Researcher: The binder is meant to cover a patch of loops and short helices on a thioredoxin family protein from Ideonella, where many acidic side chains lie beside a tryptophan and a proline. It is a 90-residue minibinder.

Target: MSTAESSPSSSPALLLACLCAAWCPTCVSYQEAFQALAAQHPEARLVWIDIEDHADALEAGDEDIPDIENFPTLLLLRDGQAVFHGTVLPHAQVAERLLQQAPSLRPLADASVRALARAVAGLAADPALDMG

Starting binder: MSEELRMPFEFFERHLERKRRELLALAREEGAGGLAGYIDGVFDDLLLAYRILVERAETADEATSRRNLKELFAMGRKNKRVIRRRIRAA

Co-folded model of the target and the binder:
Amino acid sequence: MSTAESSPSSSPALLLACLCAAWCPTCVSYQEAFQALAAQHPEARLVWIDIEDHADALEAGDEDIPDIENFPTLLLLRDGQAVFHGTVLPHAQVAERLLQQAPSLRPLADASVRALARAVAGLAADPALDMG
Amino acid sequence: MSEELRMPFEFFERHLERKRRELLALAREEGAGGLAGYIDGVFDDLLLAYRILVERAETADEATSRRNLKELFAMGRKNKRVIRRRIRAA
Repeated sequence: MSTAESSPSSSPALLLACLCAAWCPTCVSYQEAFQALAAQHPEARLVWIDIEDHADALEAGDEDIPDIENFPTLLLLRDGQAVFHGTVLPHAQVAERLLQQAPSLRPLADASVRALARAVAGLAADPALDMG
Repeated sequence: MSEELRMPFEFFERHLERKRRELLALAREEGAGGLAGYIDGVFDDLLLAYRILVERAETADEATSRRNLKELFAMGRKNKRVIRRRIRAA
């Protein structure tokens, strides 16, 4: 493809991570909705991160990352930069609106959120985390 | 106790025992074996808090039990983070 300056990479511009925990019943039920959303939006990469199982990888660096105290918590990366981080209602429509609004969101300045974005991007290199 | 409370309680104990073993192994690997007593003490305290909450869940309302369990999970994450940092600093 003559205009494909980008590699044939499978790294879409948008990555939406759901930070949840297997012990949280809201997360267990939301995972199905999040998976369905991933199927509807193959142009974005939706990943599921369990804060207990992936804690070691998320905290491997010396950087402070935010405490995730409430679920579900979403992190939206646009071109590798965090443009949204926060606890949301556990409805697919909320996450879908966030995906639709992504082009208008500004990168977040908070250092701990940027550290989390780097950790999540590193984890997401493993396709096993994809919802699909 | 409802299934919604039983599931997190059962998960918490297994999770704590797994993480204790992992952090003790990490301390040995990093030359921080002197921290073993400290690590065991932190996990013993977390398990004691867990057992108290399990007992209280028999008679407490669900909202209170859910809130207490959420706080216990958060405490566990914070303690694990502190342990990891001490291992790196040793």

Modeller: All structures and outcomes here are computed, and none is measured. The starting binder has no reliable pose. Each mutant is compared with the template, the best design so far.

Researcher: Does the binder bind better with E4F/M7E/R81K/R88L?

Modeller: No, it is predicted to bind worse. Neither version settles on the target, so contacts can't tell us why.

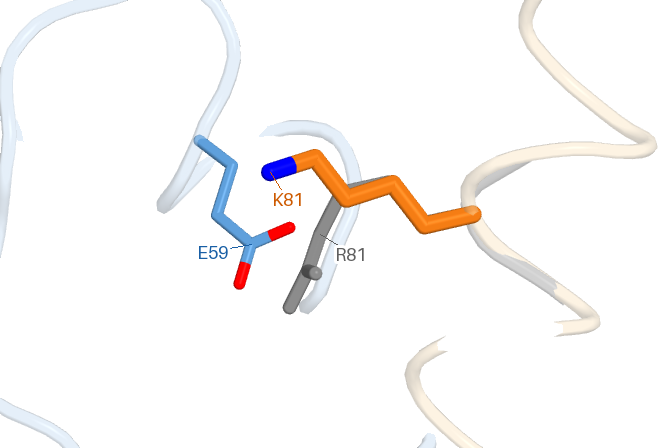
R81K near target E59, with the old binder laid onto the new pose, the old side chain gray, the new orange and target residues blue. Dashes in these pictures mark polar contacts in a single prediction; the text follows the consensus of the predictions, so the two can differ.

Researcher: Does binding go down after K80R?

Modeller: No, predicted binding goes up. A pose emerges, with R80 on the binder's third helix forming a salt bridge to target E52. Both side chains are positive, but arginine's broad guanidinium may engage the carboxylate more easily. This becomes the template.

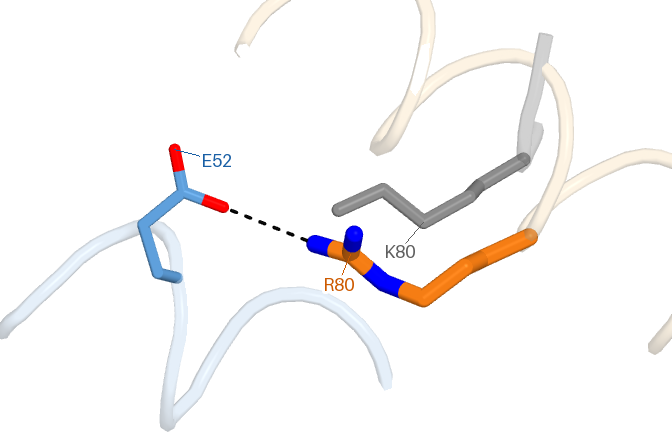
K80R beside target E52.

Researcher: True or false: P8A/F73H/R88K costs some binding.

Modeller: True, in the prediction, and the pose becomes uncertain. Binder P8 and F73 both rested against target W23, while R88 had no steady partner. Disturbed packing around the tryptophan is plausible, but no single change can be blamed.

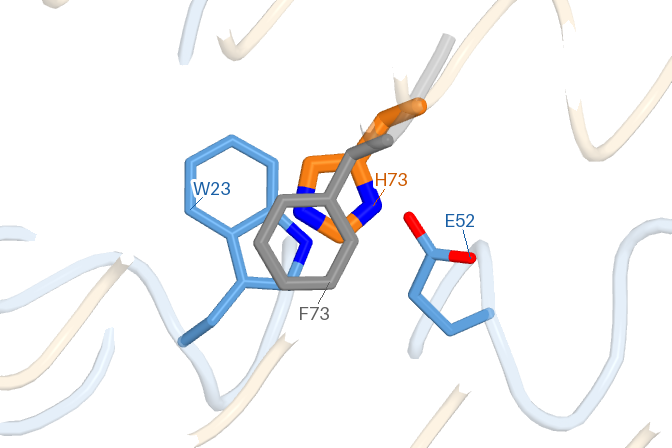
F73H with target W23 and E52.

Researcher: Is E4Q/R77W/R84H/R85T an improvement?

Modeller: No, it is predicted to be far worse, with no dependable pose. Binder R77 lay against target I51 and paired with E52, and R84 paired with target D56. Removing these charges opposite an acidic surface probably matters more than altering E4, which only grazed target P25.

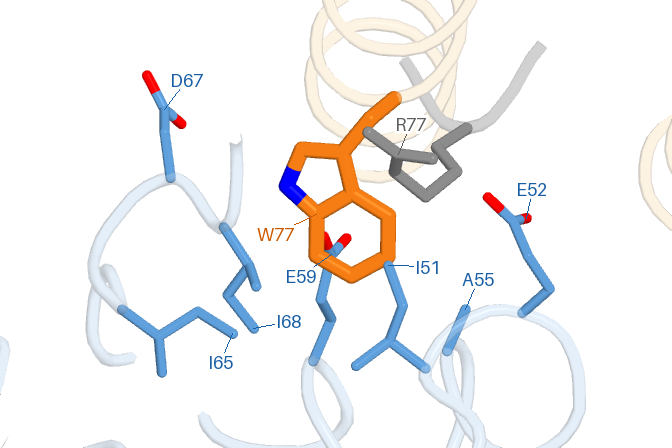
R77W among target I51, E52, E59 and I68.

Researcher: Does binding drop with R18Q/R77W/R80Y/R85Q?

Modeller: Yes, steeply in the model, and the pose is lost. Binder R18, on the first helix, bridged to target D53, while R77 and R80 bridged to E52. None of the replacements offers a positive charge.

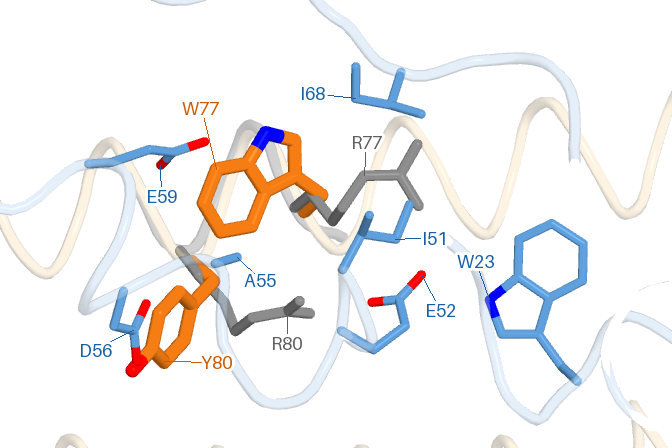
R77W and R80Y near target I51, E52 and D56, with the mutant laid onto the template's pose.

Researcher: Would R84I alone cost binding?

Modeller: No, predicted binding is about the same. Isoleucine gives up the salt bridge to target D56 but still packs against it, which may suffice in this template. We keep R84.

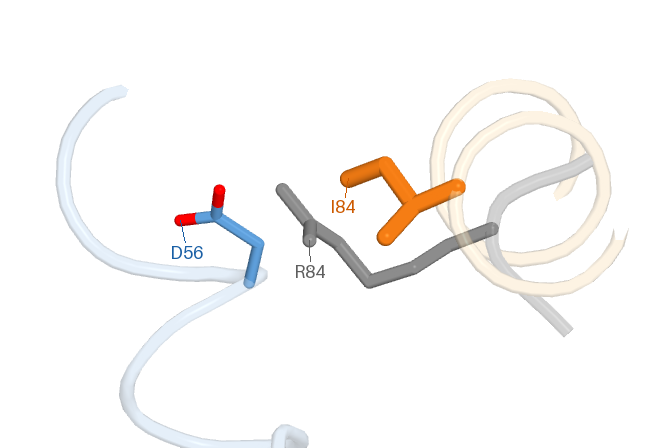
R84I beside target D56.

Researcher: Does M7L/P8S/R81L bind better?

Modeller: No, the prediction is much worse, without a trustworthy pose. Binder M7 and P8 sat against target P25 and W23, and R81 paired with target E59. Packing and charge change together, so either could be responsible.

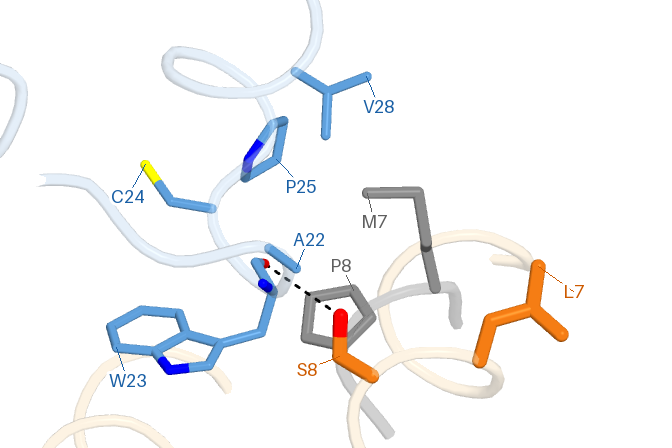
P8S and M7L near target W23 and P25.

Researcher: Does H15L/L53A/R88K weaken binding?

Modeller: No, it strengthens predicted binding. Binder L15 keeps histidine's packing against target E52 without its hydrogen bond, and K88 finds a salt bridge to target D62. Binder A53 has no steady contact, and M7 leaves target P25. The new charge pair may help, though R88K also appeared in a losing mutant. All these changes enter the template.

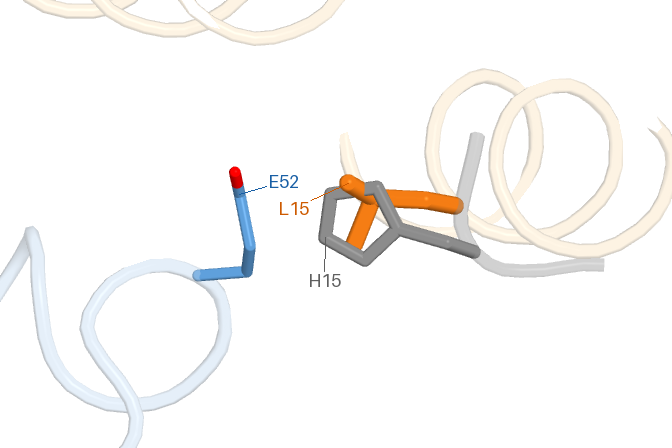
H15L beside target E52.

Researcher: True or false: F11L/R18M/R77Y/K88G loses binding.

Modeller: True, a large predicted loss, leaving no clear pose. Binder F11 packed against target A22 and W23, while R18, R77 and K88 paired with target D53, E52 and D62. The mutant removes an aromatic ring along with those charges.

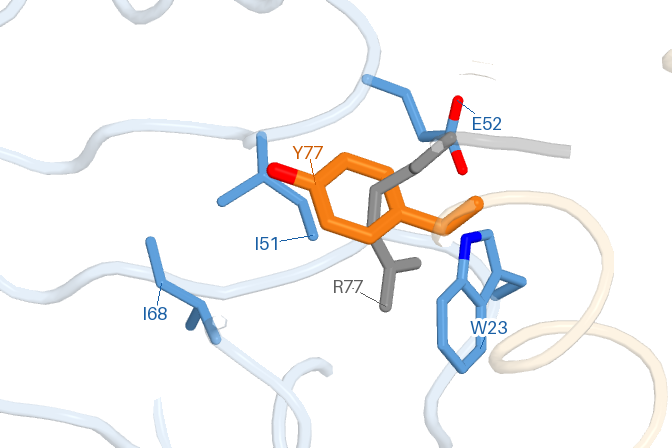
R77Y with target W23, I51, E52 and I68.

Researcher: Is binding better with E22R?

Modeller: No, it is predicted to be worse. Binder E22 sat near the like charge of target D56. Arginine turns that into a salt bridge, and binder P8 gains packing on target W23. The contacts don't explain the loss, so an attractive new pair is no guarantee.

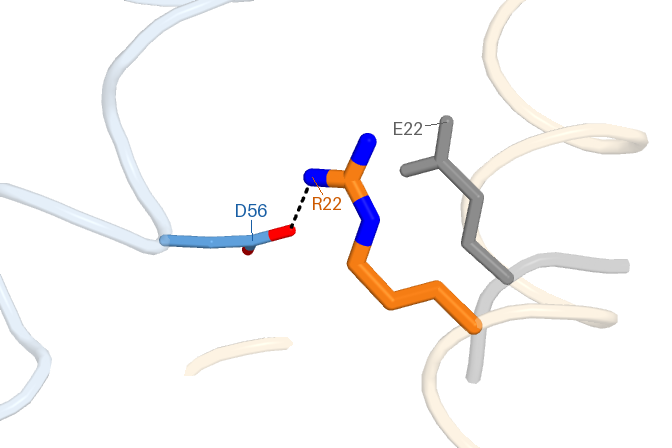
E22R beside target D56.

Researcher: Does binding fall after F73V?

Modeller: Yes, computed binding falls sharply and the pose is no longer reliable. The binder's phenylalanine lay against target W23 and E52, and valine is probably too short to fill that space.

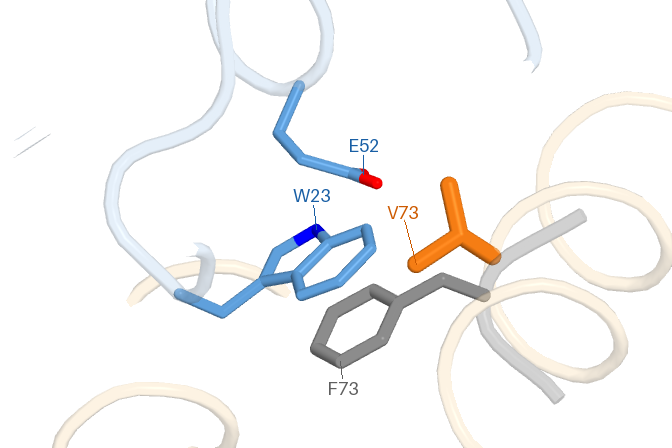
F73V with target W23 and E52.

Researcher: Would F11Y give up some binding?

Modeller: No, it gains in the prediction. Tyrosine keeps the ring's packing on target A22 and W23. Its hydroxyl may suit the acidic surroundings, but no new hydrogen bond appears to support that. Y11 joins the template.

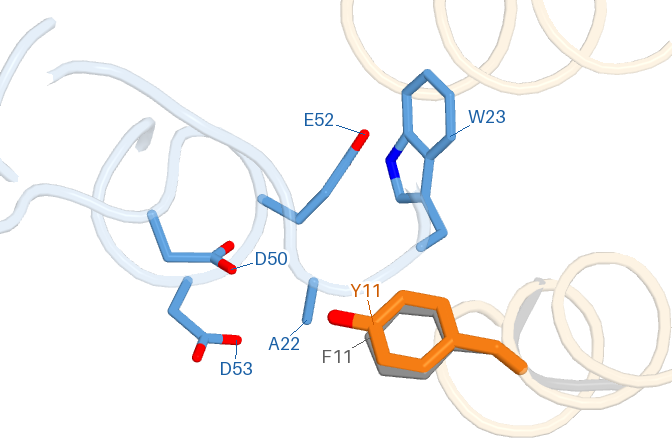
F11Y among target A22, W23, D50, E52 and D53.

Researcher: Does F12L/R66W/F73H/G76Q bind better?

Modeller: Yes, it is predicted to, and it becomes the template. Binder W66 packs on target W23 and P25, where arginine only brushed P25. H73 keeps a ring against target W23 and E52 and adds hydrogen bonds to both. Q76 also hydrogen-bonds to E52, while L12 has no steady contact. Binder R77 and R80 gain bonds to the target backbone, and R80 bridges to D56. Credit belongs to the set, especially as F73H was part of an earlier loss.

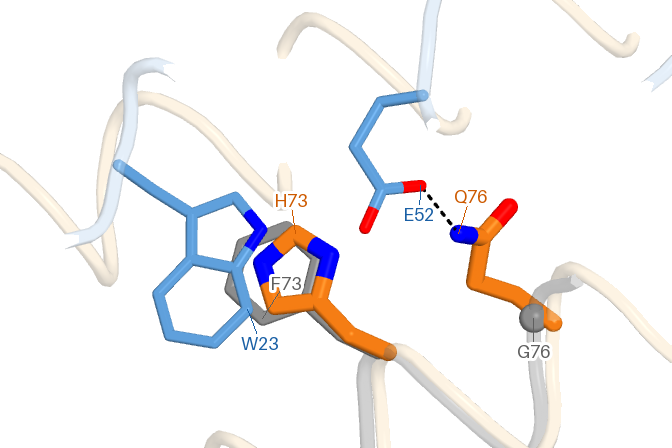
F73H and G76Q with target W23 and E52.

Researcher: Does P8A/R14G/E17R/L48E lower binding?

Modeller: No, modelled binding rises, and we carry these changes forward. Binder A8 skims target W23 just as proline did, and the other positions have no steady target contact, so the interface offers no explanation.

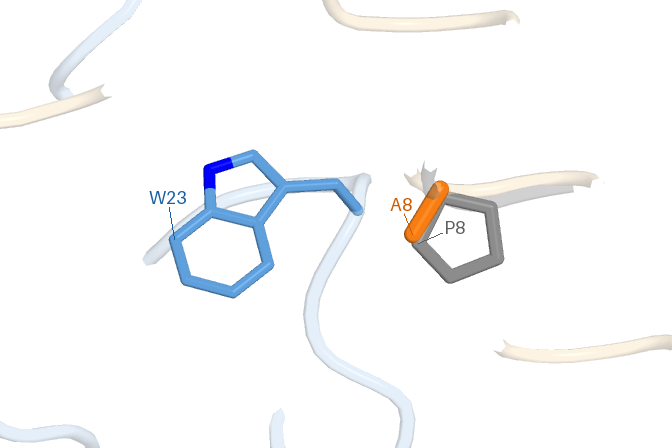
P8A near target W23.

Researcher: True or false: Q76I/R81Y/R84Y/R85Y costs binding.

Modeller: True, heavily in the prediction, and the pose goes too. Binder Q76 hydrogen-bonded to target E52. R81 paired with target E59 and D67, R84 with D56 and E59, and R85 with D64. Tyrosines can hydrogen-bond but cannot balance that much negative charge, which likely contributes.

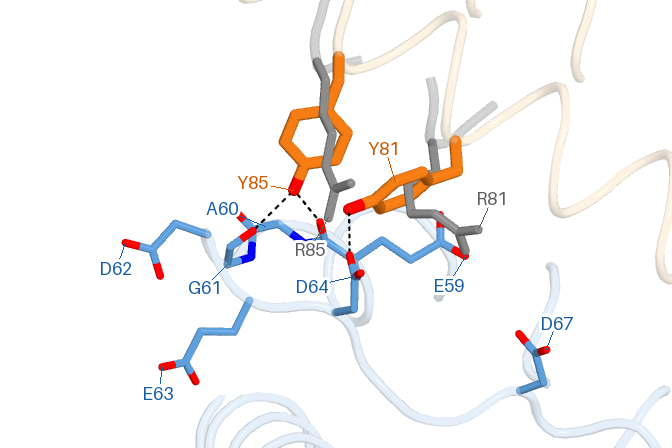
R85Y and R81Y near target E59, D62, D64 and D67.

Researcher: Is R84M better?

Modeller: No, it is predicted to be far worse. Methionine loses the bridges to target D56 and E59 and hardly reaches D56. Isoleucine was tolerated earlier, but it kept its packing, and arginine then bridged only to D56. The position may matter more in this template.

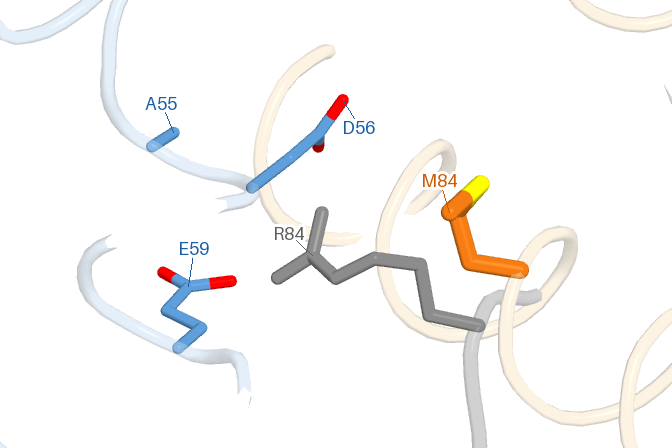
R84M with target A55, D56 and E59.

Researcher: Does binding decline with E30K/A36L/D40N?

Modeller: Yes, greatly in the model, with no settled pose. None of these binder positions had a steady target contact. An effect on the binder's own fold is possible, but the contacts are silent.

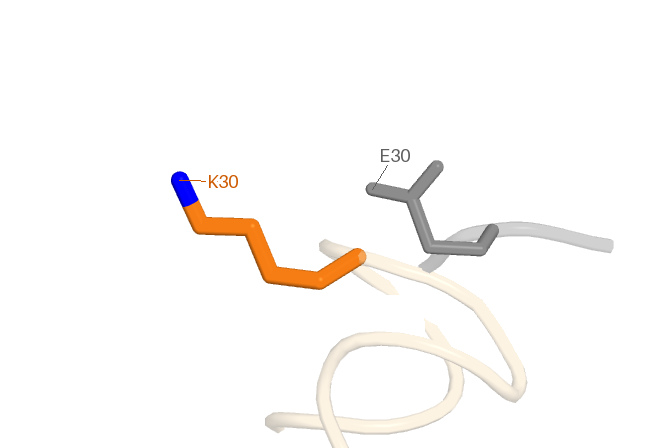
E30K, with the mutant laid onto the template's pose and no target residue close enough to draw.

Researcher: Would R18N/R77H/R80N cost binding?

Modeller: Yes, predicted binding is lower, though a pose survives. Binder N18 loses target D53. H77 hydrogen-bonds to target E52 and E59, and N80 to E59, in place of salt bridges to E52 and D56. Binder K19 gains a bridge to E59, and H73 and R81 gain packing, but Y11 leaves target A22 while L15 and Q76 leave E52. Short polar side chains seem to hold this patch less well.

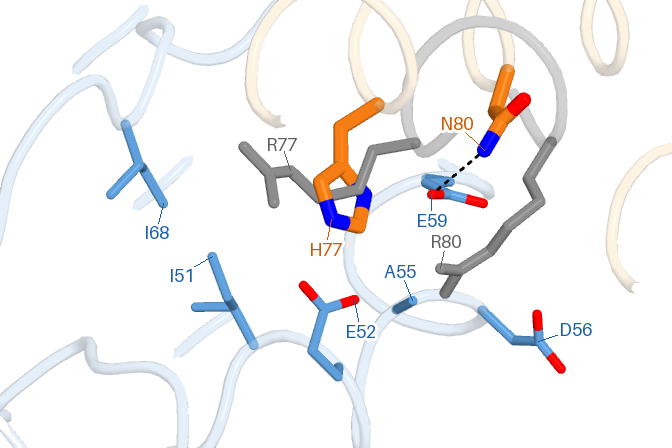
R77H and R80N among target I51, E52, D56 and E59.

Researcher: Does A63E improve binding?

Modeller: No, the prediction is about the same. Neither residue at this binder position makes steady contact with the target, and the template stays.

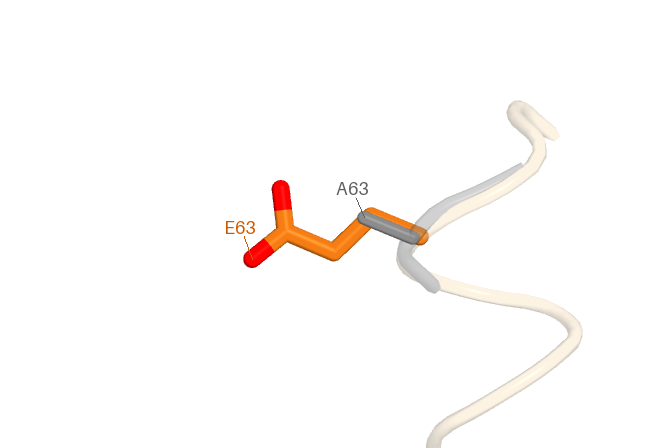
A63E, with no target residue close enough to draw.

Researcher: Which design is best overall?

Modeller: The template combining K80R, H15L/L53A/R88K, F11Y, F12L/R66W/F73H/G76Q and P8A/R14G/E17R/L48E. It is predicted to bind far better than the start, with a confident interface.

Final binder: MSEELRMAFEYLEGLLRRKRRELLALAREEGAGGLAGYIDGVFDDLLEAYRIAVERAETADEATSWRNLKELHAMQRKNRRVIRRRIKAA

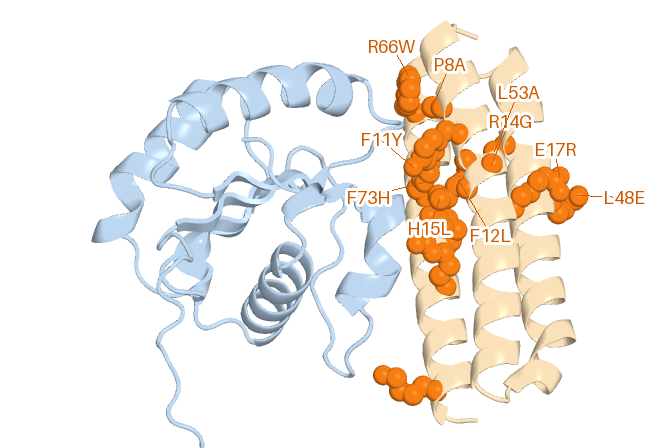
The final complex, with the target pale blue, the binder pale orange and side chains that differ from the start as orange spheres.

Researcher: What does this target want from a binder?

Modeller: The predictions favor rings around target W23 and long positive side chains along the acidic patch, carried by the binder's first and third helices. Binder Y11, W66 and H73 surround W23, helped by L69 and K70. Tyrosine is favored over phenylalanine at 11, and valine at 73 fares badly.

Target E52 takes packing from binder L15, hydrogen bonds from H73 and Q76, and a salt bridge from R77. Binder R18 pairs with target D53, K19 and R80 with D56, R81 with E59 and D67, R84 with D56 and E59, R85 with D64, and K88 with D62. Single changes support arginine at 80 and, in the later template, at 84. The other charges were changed only in groups, if at all.

The predictions argue against replacing several of these arginines with neutral side chains, or shrinking the ring at 73. They also caution against adding positive charge indiscriminately, as E22R shows, and against assuming that positions away from the interface are free to change.